Student: Which surface of the target, a sulfurtransferase, does this 64-residue minibinder cover?

The target sequence: MEFKDRLKAARQHAKLNQVELALRAGITQTSISDLERGKSKASTHVVKIADACGVNAKWLSDEIGPMTGPVRSESSQQSESNVGSTRQPIESFRYPVISWVAVGAWAEAVEPFPPGFSDRYELSDYNSKGPAFWLEVKGDSMTSPVGMSITEGTLILLDTEADAQSGKLVVAKLADSDQATFKKLVDDGGRRFLKPLNPAYPIEMCAENCRIVGVVVRALQKL

The starting binder: GDDDDDDSITVELVRIEIDGETRYELQVDYRDGDVENGLAYLLDAKDEREARRLAREARRALRR

In silico complex, binder last:
Amino acid sequence: MEFKDRLKAARQHAKLNQVELALRAGITQTSISDLERGKSKASTHVVKIADACGVNAKWLSDEIGPMTGPVRSESSQQSESNVGSTRQPIESFRYPVISWVAVGAWAEAVEPFPPGFSDRYELSDYNSKGPAFWLEVKGDSMTSPVGMSITEGTLILLDTEADAQSGKLVVAKLADSDQATFKKLVDDGGRRFLKPLNPAYPIEMCAENCRIVGVVVRALQKL
Amino acid sequence: GDDDDDDSITVELVRIEIDGETRYELQVDYRDGDVENGLAYLLDAKDEREARRLAREARRALRR
């Protein structure tokens, strides 16, 4: 069993995606990805990775001993987070939380929302020059076991004047739907696709019956 | 490469103040090629020391 296979098994045992493992181990997600793809055979962070996964470090590094189990009573205290620097945004902005029906109606009329559309506002550090609003994610089509994952109940901030580009998360409206949809925009060979982050859902083409309503510029997931 | 950390993820603890209230977020920016997408984890903290402690514990809680 190669190191990359043990690492993936350890991460799956801990039920962590690569981002979560990286956060716990205090390293980059790219480092985890490279190790799992075999681009790197060893890591100076193997002990931190093993601790984050709840596996024995010697098993992970050298396949010595059991994967888990009471092999030692050594105290592995809370690892210090390698969180980046703390920063304070200069300004905070409030945007209304609205319904998916309301965003569909806005897309047809391009008008400000009346006060009755929302009794809830959320903060962001994003300074929008044009109309922007929060939407609460419904369903699990953007929930992913690996990489970026947007779960049901997450607030996404939509900027209706931001430029959509391949790889951005967008809200799009299909002509024969009453509601907009939240997907990743993928542009390949001059064709646009709406890709769910959940691999159980199909990719959809964004053709002439599809309009990008806006770009998701923030996602606020309560932890 | 040269120990360059071609980081596709940036994690920052951010303090936001408005109307005398303070909230703390872990802001995670995913870089995929030339494109960045942001995700924020809202921490239930009363001050910065608690936010830093919760940020460390939140990494563990993401396991389940």

Tutor: It covers the target's C-terminal strand and nearby strands and loops. The binder's third strand pairs with that terminal strand, while its first follows a target loop. Every structure and verdict on binding here comes from computation, not measurement.

Student: The first step puts asparagine in place of Val35, which touches target Gly167 and Lys168, and isoleucine in place of Leu39, which touches target Ala219. Does it bind more or less avidly?

Tutor: Less avidly, the prediction suggests, so the start remains our reference, the best design so far. Asn35 hydrogen-bonds to target Ser166's backbone but leaves Lys168, while Ile39 adds target Ile150. Binder Asp19 and Arg52 lose polar contacts. Neither mutation can be blamed alone.

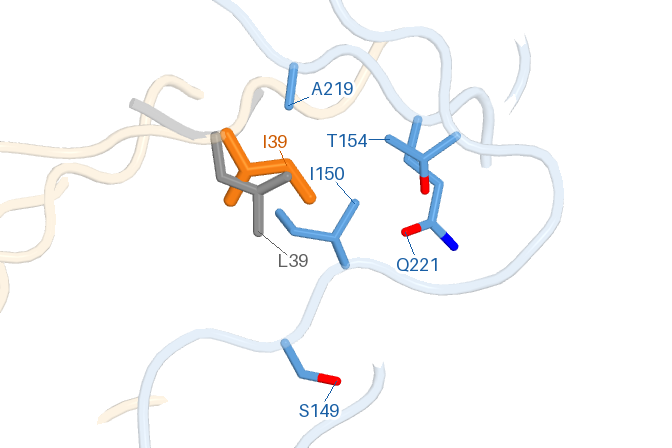
Isoleucine (orange) in place of Leu39 (gray), with target residues including Ile150 and Ala219 in blue. These views use one predicted model apiece and draw its polar contacts as dashes; the text counts only contacts that most of the models share.

Student: How would you describe the impact of leucine in place of Val14, against target Arg87 and Pro89, with proline in place of Glu36, whose backbone bonds to target Lys168?

Tutor: Negative, by prediction. The binder shifts, Leu14 has no lasting contact, and Pro36 only grazes Lys168. Proline lacks an amide hydrogen and may distort the strand.

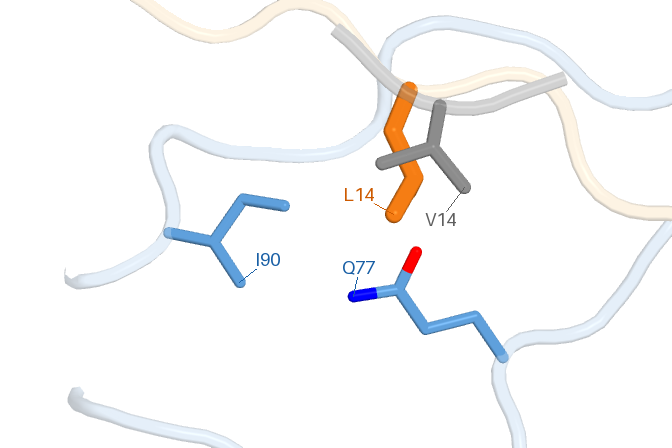
Leucine in place of Val14, with target Gln77 and Ile90.

Student: Tyr30 rests on target Met148. Is methionine in place of Tyr30 predicted to give the better binder?

Tutor: No, predicted worse. No reliable binding arrangement emerges, suggesting that a flexible chain cannot substitute for the aromatic ring.

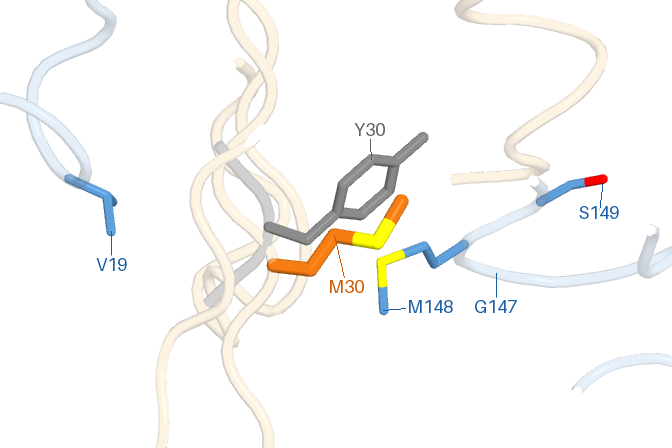
Methionine in place of Tyr30, with target Gly147, Met148 and Ser149.

Student: Take valine in place of Tyr30, that Met148 partner, plus phenylalanine in place of Glu12, which salt-bridges target Arg87. Is binding more or less avid?

Tutor: Less avid, as modelled. The binder's placement is uncertain. Removing either the charge pair or the tyrosine ring could be responsible.

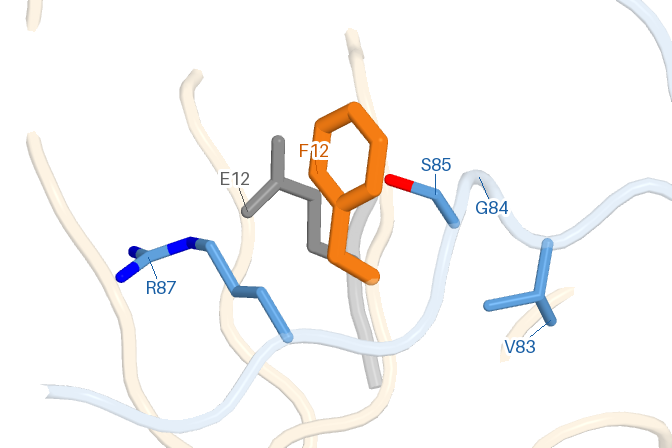
Phenylalanine in place of Glu12, overlaid on the reference pose, with target Ser85 and Arg87.

Student: What is the impact of leucine in place of Arg15, backbone-paired with target Arg87, and tyrosine in place of Glu17, which brushes target Ser92?

Tutor: Most likely negligible, the prediction says, so neither is kept. The binder shifts, both new residues merely skim the target loop, and Asp19 loses its salt bridge to target Arg94. The contacts don't explain why this costs so little.

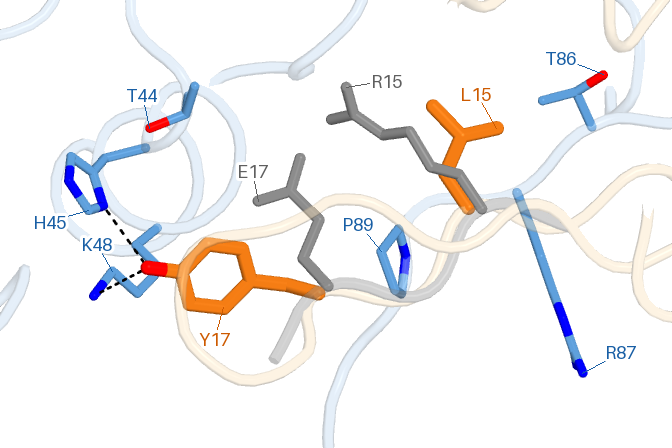
Leucine in place of Arg15 and tyrosine in place of Glu17, with target Thr86, Arg87 and Pro89.

Student: Asn37 touches target Met148 and hydrogen-bonds to the target backbone at Gly167 and Leu169. Is glutamine in place of Asn37 predicted to be better?

Tutor: No, predicted worse, and without a trustworthy pose. The amide survives, but an extra methylene probably carries it past its backbone partners.

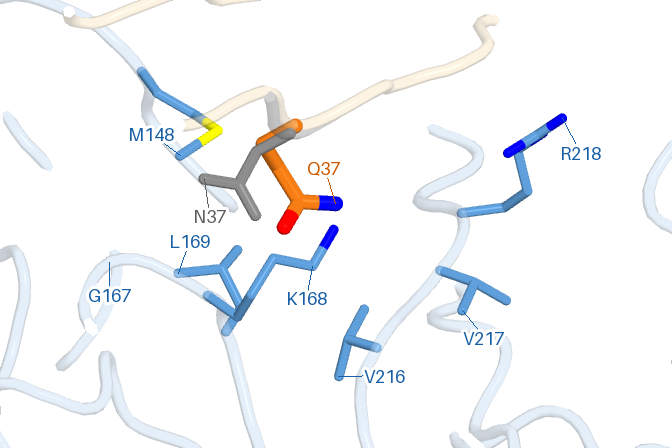
Glutamine in place of Asn37, overlaid on the reference pose, with target Met148, Gly167 and Leu169.

Student: With alanine in place of Tyr30, beside target Met148, and glutamine in place of Arg52, which hydrogen-bonds to target Thr86, does it bind more or less avidly?

Tutor: Far less avidly, by prediction. The binder finds no convincing position. Losing the ring plausibly hurts again, though Gln52 may contribute.

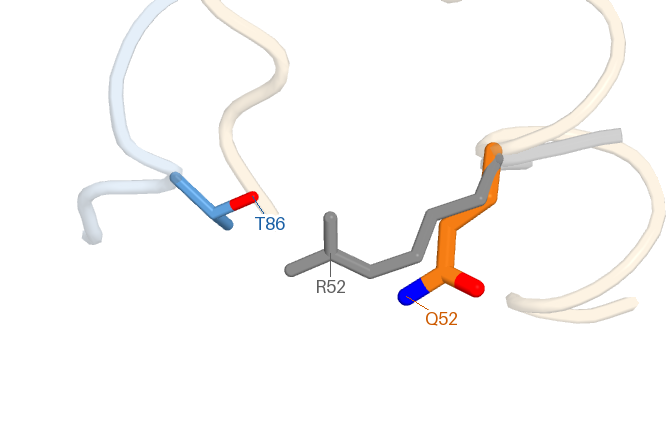
Glutamine in place of Arg52, overlaid on the reference pose, with target Thr86.

Student: How would you describe the effect of phenylalanine in place of Val11, a first-strand residue lying against target Val83?

Tutor: Positive, as computed, and this becomes the reference. Yet Phe11 holds no steady target contact, and Arg52 loses its bond to target Thr86. The binder shifts, perhaps settling better overall, but the contacts don't explain the gain.

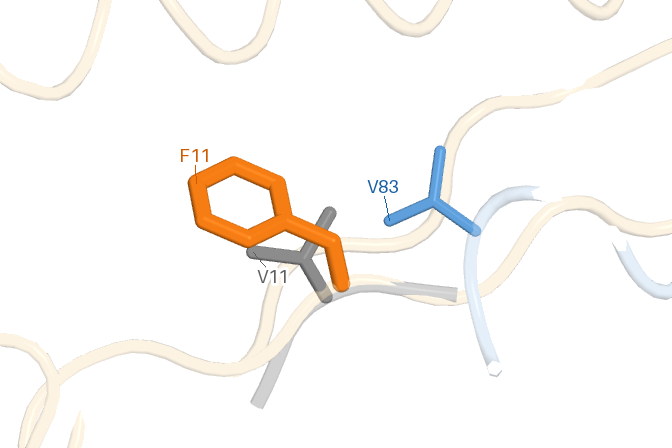
Phenylalanine in place of Val11, with target Val83.

Student: Next comes arginine in place of Leu13, which grazes target Arg87, and serine in place of Tyr41, which leans on target Gln221. Is this variant predicted better?

Tutor: No, predicted far worse, with no dependable pose. Serine may give up useful packing, or arginine's charge may disturb the binder's fold.

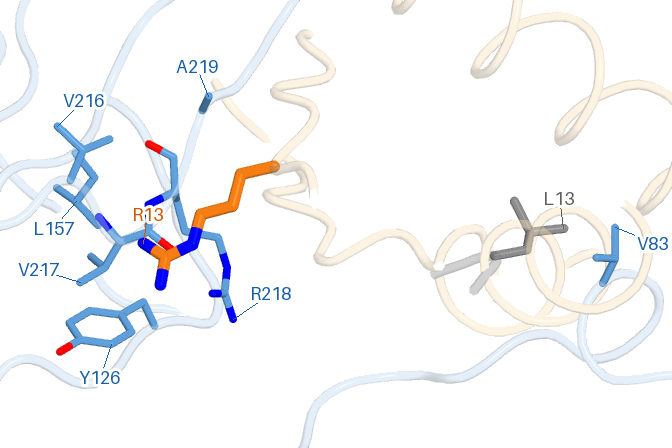
Arginine in place of Leu13, overlaid on the reference pose, with target Val83, Tyr126 and Arg218.

Student: Now aspartate in place of Ile18, touching target Leu123, and isoleucine in place of Leu39, currently against target Ile150 and Ala219. More or less avid?

Tutor: More avid, the model indicates, so both join Phe11 in the reference. Asp18 still touches Leu123, and Ile39 adds target Met148. The binder shifts, bringing Leu13 and Arg52 onto target Thr86. Isoleucine may fit its hydrophobic patch better, but it also appears in the unsuccessful first step, and neither mutation is isolated.

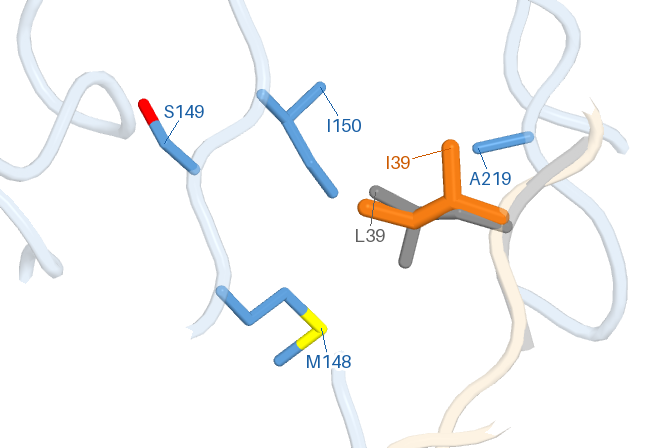
Isoleucine in place of Leu39, with target Met148, Ile150 and Ala219.

Student: What is the impact of isoleucine in place of Tyr30, on target Met148, with aspartate in place of Arg59, a helix residue without a steady target partner?

Tutor: Strongly negative, by prediction. Ile30 still meets Met148, Asp59 skims target Asn82 and Val83, and Asn37 loses packing against target Leu169, although contacts form elsewhere. Simply touching Met148 may be insufficient, or the charge reversal may hurt.

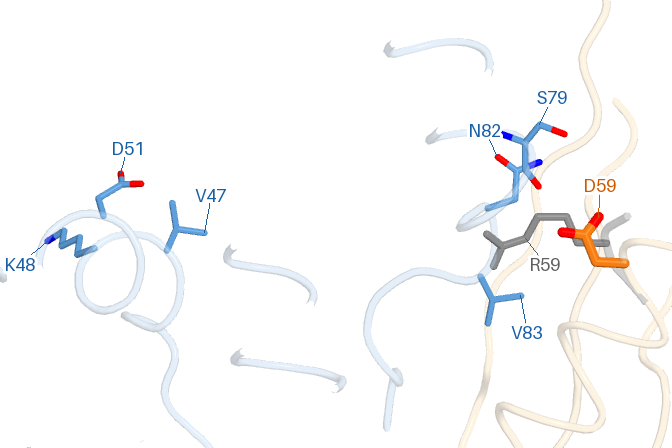
Aspartate in place of Arg59, with target Asn82 and Val83.

Student: Neither Val28 nor Arg59 steadily touches the target. Is alanine in place of each predicted to be better?

Tutor: No, predicted comparable, so the reference stands. Ala28 stays off the target and Ala59 brushes target Ser81 and Val83. Phe11 gains a backbone bond to target Gly84 while Leu42 loses one to target Leu223, perhaps an even trade.

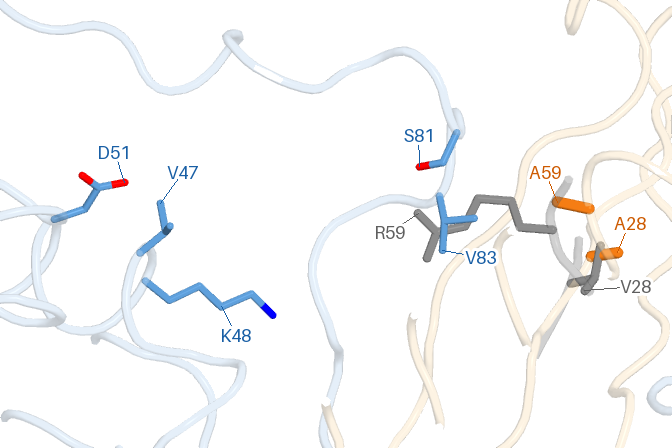
Alanine in place of Val28 and Arg59, with target Ser81 and Val83.

Student: Consider leucine in place of Asn37, bonded to target Gly167 and Leu169, and asparagine in place of Gly38, which grazes target Arg218 and Ala219. Is binding more or less avid?

Tutor: Less avid, as predicted. In a shifted pose, Leu37 lies against target Met148 and Val216 through Arg218, and Asn38 touches Arg218 and pairs with Ala219's backbone. Those contacts apparently cannot repay the hydrogen bonds lost at binder positions 36 and 37.

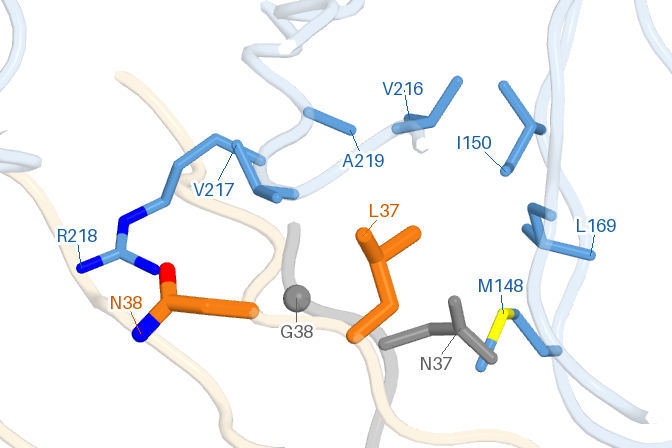
Leucine in place of Asn37 and asparagine in place of Gly38, with target Met148, Arg218 and Ala219.

Student: And the impact of leucine in place of Asn37 alone, starting from those same bonds to the target backbone?

Tutor: Strongly negative, the prediction says. Leu37 finds the same neighbours, the binder shifts, and its Arg23 and Gln27 lose hydrogen bonds too. Together with the glutamine result, this suggests the site needs both asparagine's polarity and its length.

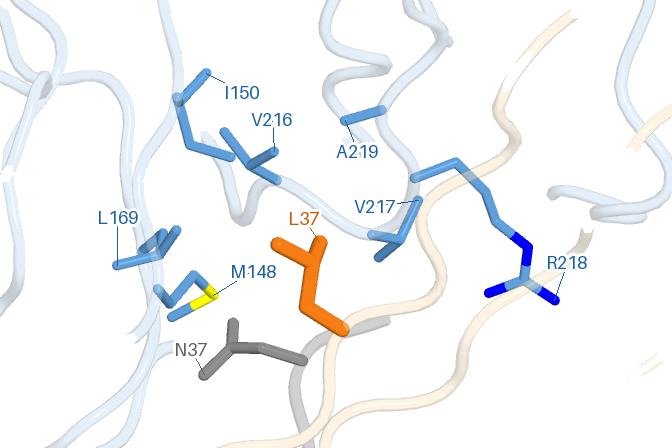
Leucine in place of Asn37, with target Met148, Leu169 and Val216.

Student: Is asparagine in place of Gly38 alone, at that light contact with target Arg218 and Ala219, predicted better?

Tutor: No, predicted comparable, and it isn't kept. Asn38 again meets Arg218 and bonds to Ala219's backbone. It seems to cushion the loss of Asn37 while adding little when Asn37 is present.

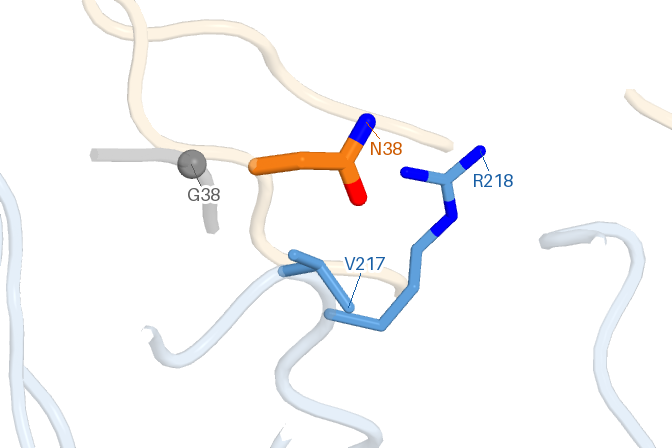
Asparagine in place of Gly38, with target Val217 and Arg218.

Student: Arg23 salt-bridges target Glu122 and bonds to target Leu123, while Ala40 backbone-pairs with target Ala219 and Gln221. With glutamate in place of Arg23 and glycine in place of Ala40, is binding more or less avid?

Tutor: Less avid, as computed. The binder shifts and Glu23 loses hold of the target, while Gly40 keeps the pairing. Repulsion from Glu122 is a plausible cause, though glycine could also loosen the strand.

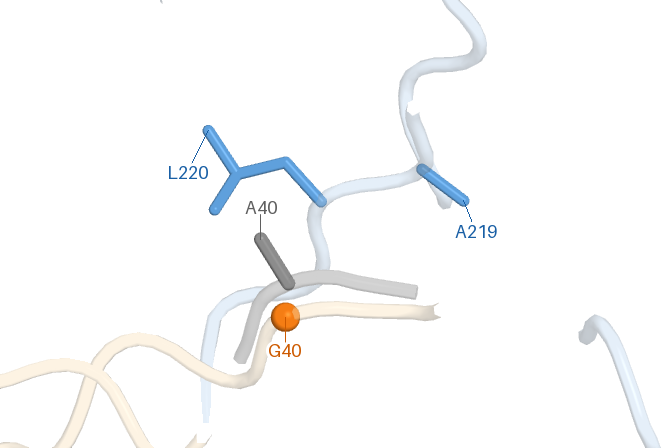
Glycine in place of Ala40, with target Ala219 and Leu220.

Student: How would you describe the impact of isoleucine in place of Leu42, which touches target Lys222 and backbone-pairs with target Gln221 and Leu223?

Tutor: Negligible, by prediction, so leucine stays. Ile42 rests on target Leu220 instead of Lys222 but preserves the backbone bonds, which probably matter more here.

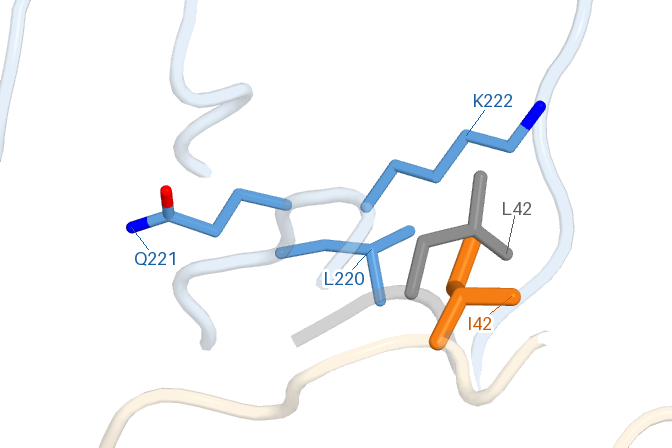
Isoleucine in place of Leu42, with target Leu220, Gln221 and Lys222.

Student: Take tryptophan in place of Asp32, now just brushing target Lys184, and asparagine in place of Arg52, which hydrogen-bonds to target Gly84 and Thr86. Is that predicted to be the better binder?

Tutor: No, predicted worse. Trp32 finds no stable partner, Asn52 only skims target Asn82 and Val83, and Leu13 leaves Thr86 as the binder shifts. Asparagine may lack arginine's reach, though tryptophan could share the blame.

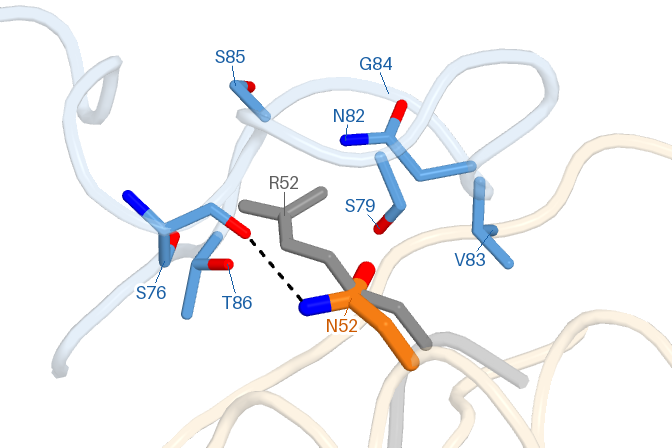
Asparagine in place of Arg52, with target Asn82, Val83, Gly84 and Thr86.

Student: Which design comes out best overall?

Tutor: The one carrying Phe11, Asp18 and Ile39. It is predicted to bind far better than the start, with a confidently modelled interface.

Its sequence: GDDDDDDSITFELVRIEDDGETRYELQVDYRDGDVENGIAYLLDAKDEREARRLAREARRALRR

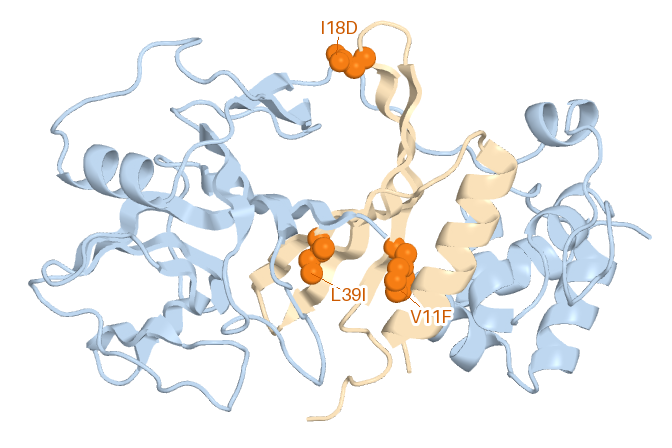
The final complex, with the target pale blue, the binder pale orange and side chains that differ from the start as orange spheres.

Student: So what does this target want from a binder?

Tutor: The predictions favor a strand whose positions 40 and 42 pair with the target backbone at Ala219, Gln221 and Leu223, with either leucine or isoleucine at 42. The clearest side-chain preferences are a short amide, Asn37, for the target backbone at Gly167 and Leu169, and an aromatic Tyr30 against target Met148. Phenylalanine is favored over valine at 11, for unclear reasons.

Paired mutations give weaker support for hydrophobic Ile39 together with Asp18, for Tyr41 on target Gln221, for Glu12 and Arg23 opposite the charges of target Arg87 and Glu122, and for Arg52 reaching target Thr86. The predictions argue against removing the ring at 30, lengthening residue 37 or making it nonpolar, and, less certainly, proline at 36 or a negative charge at 23. They do not reliably reward extra contacts alone.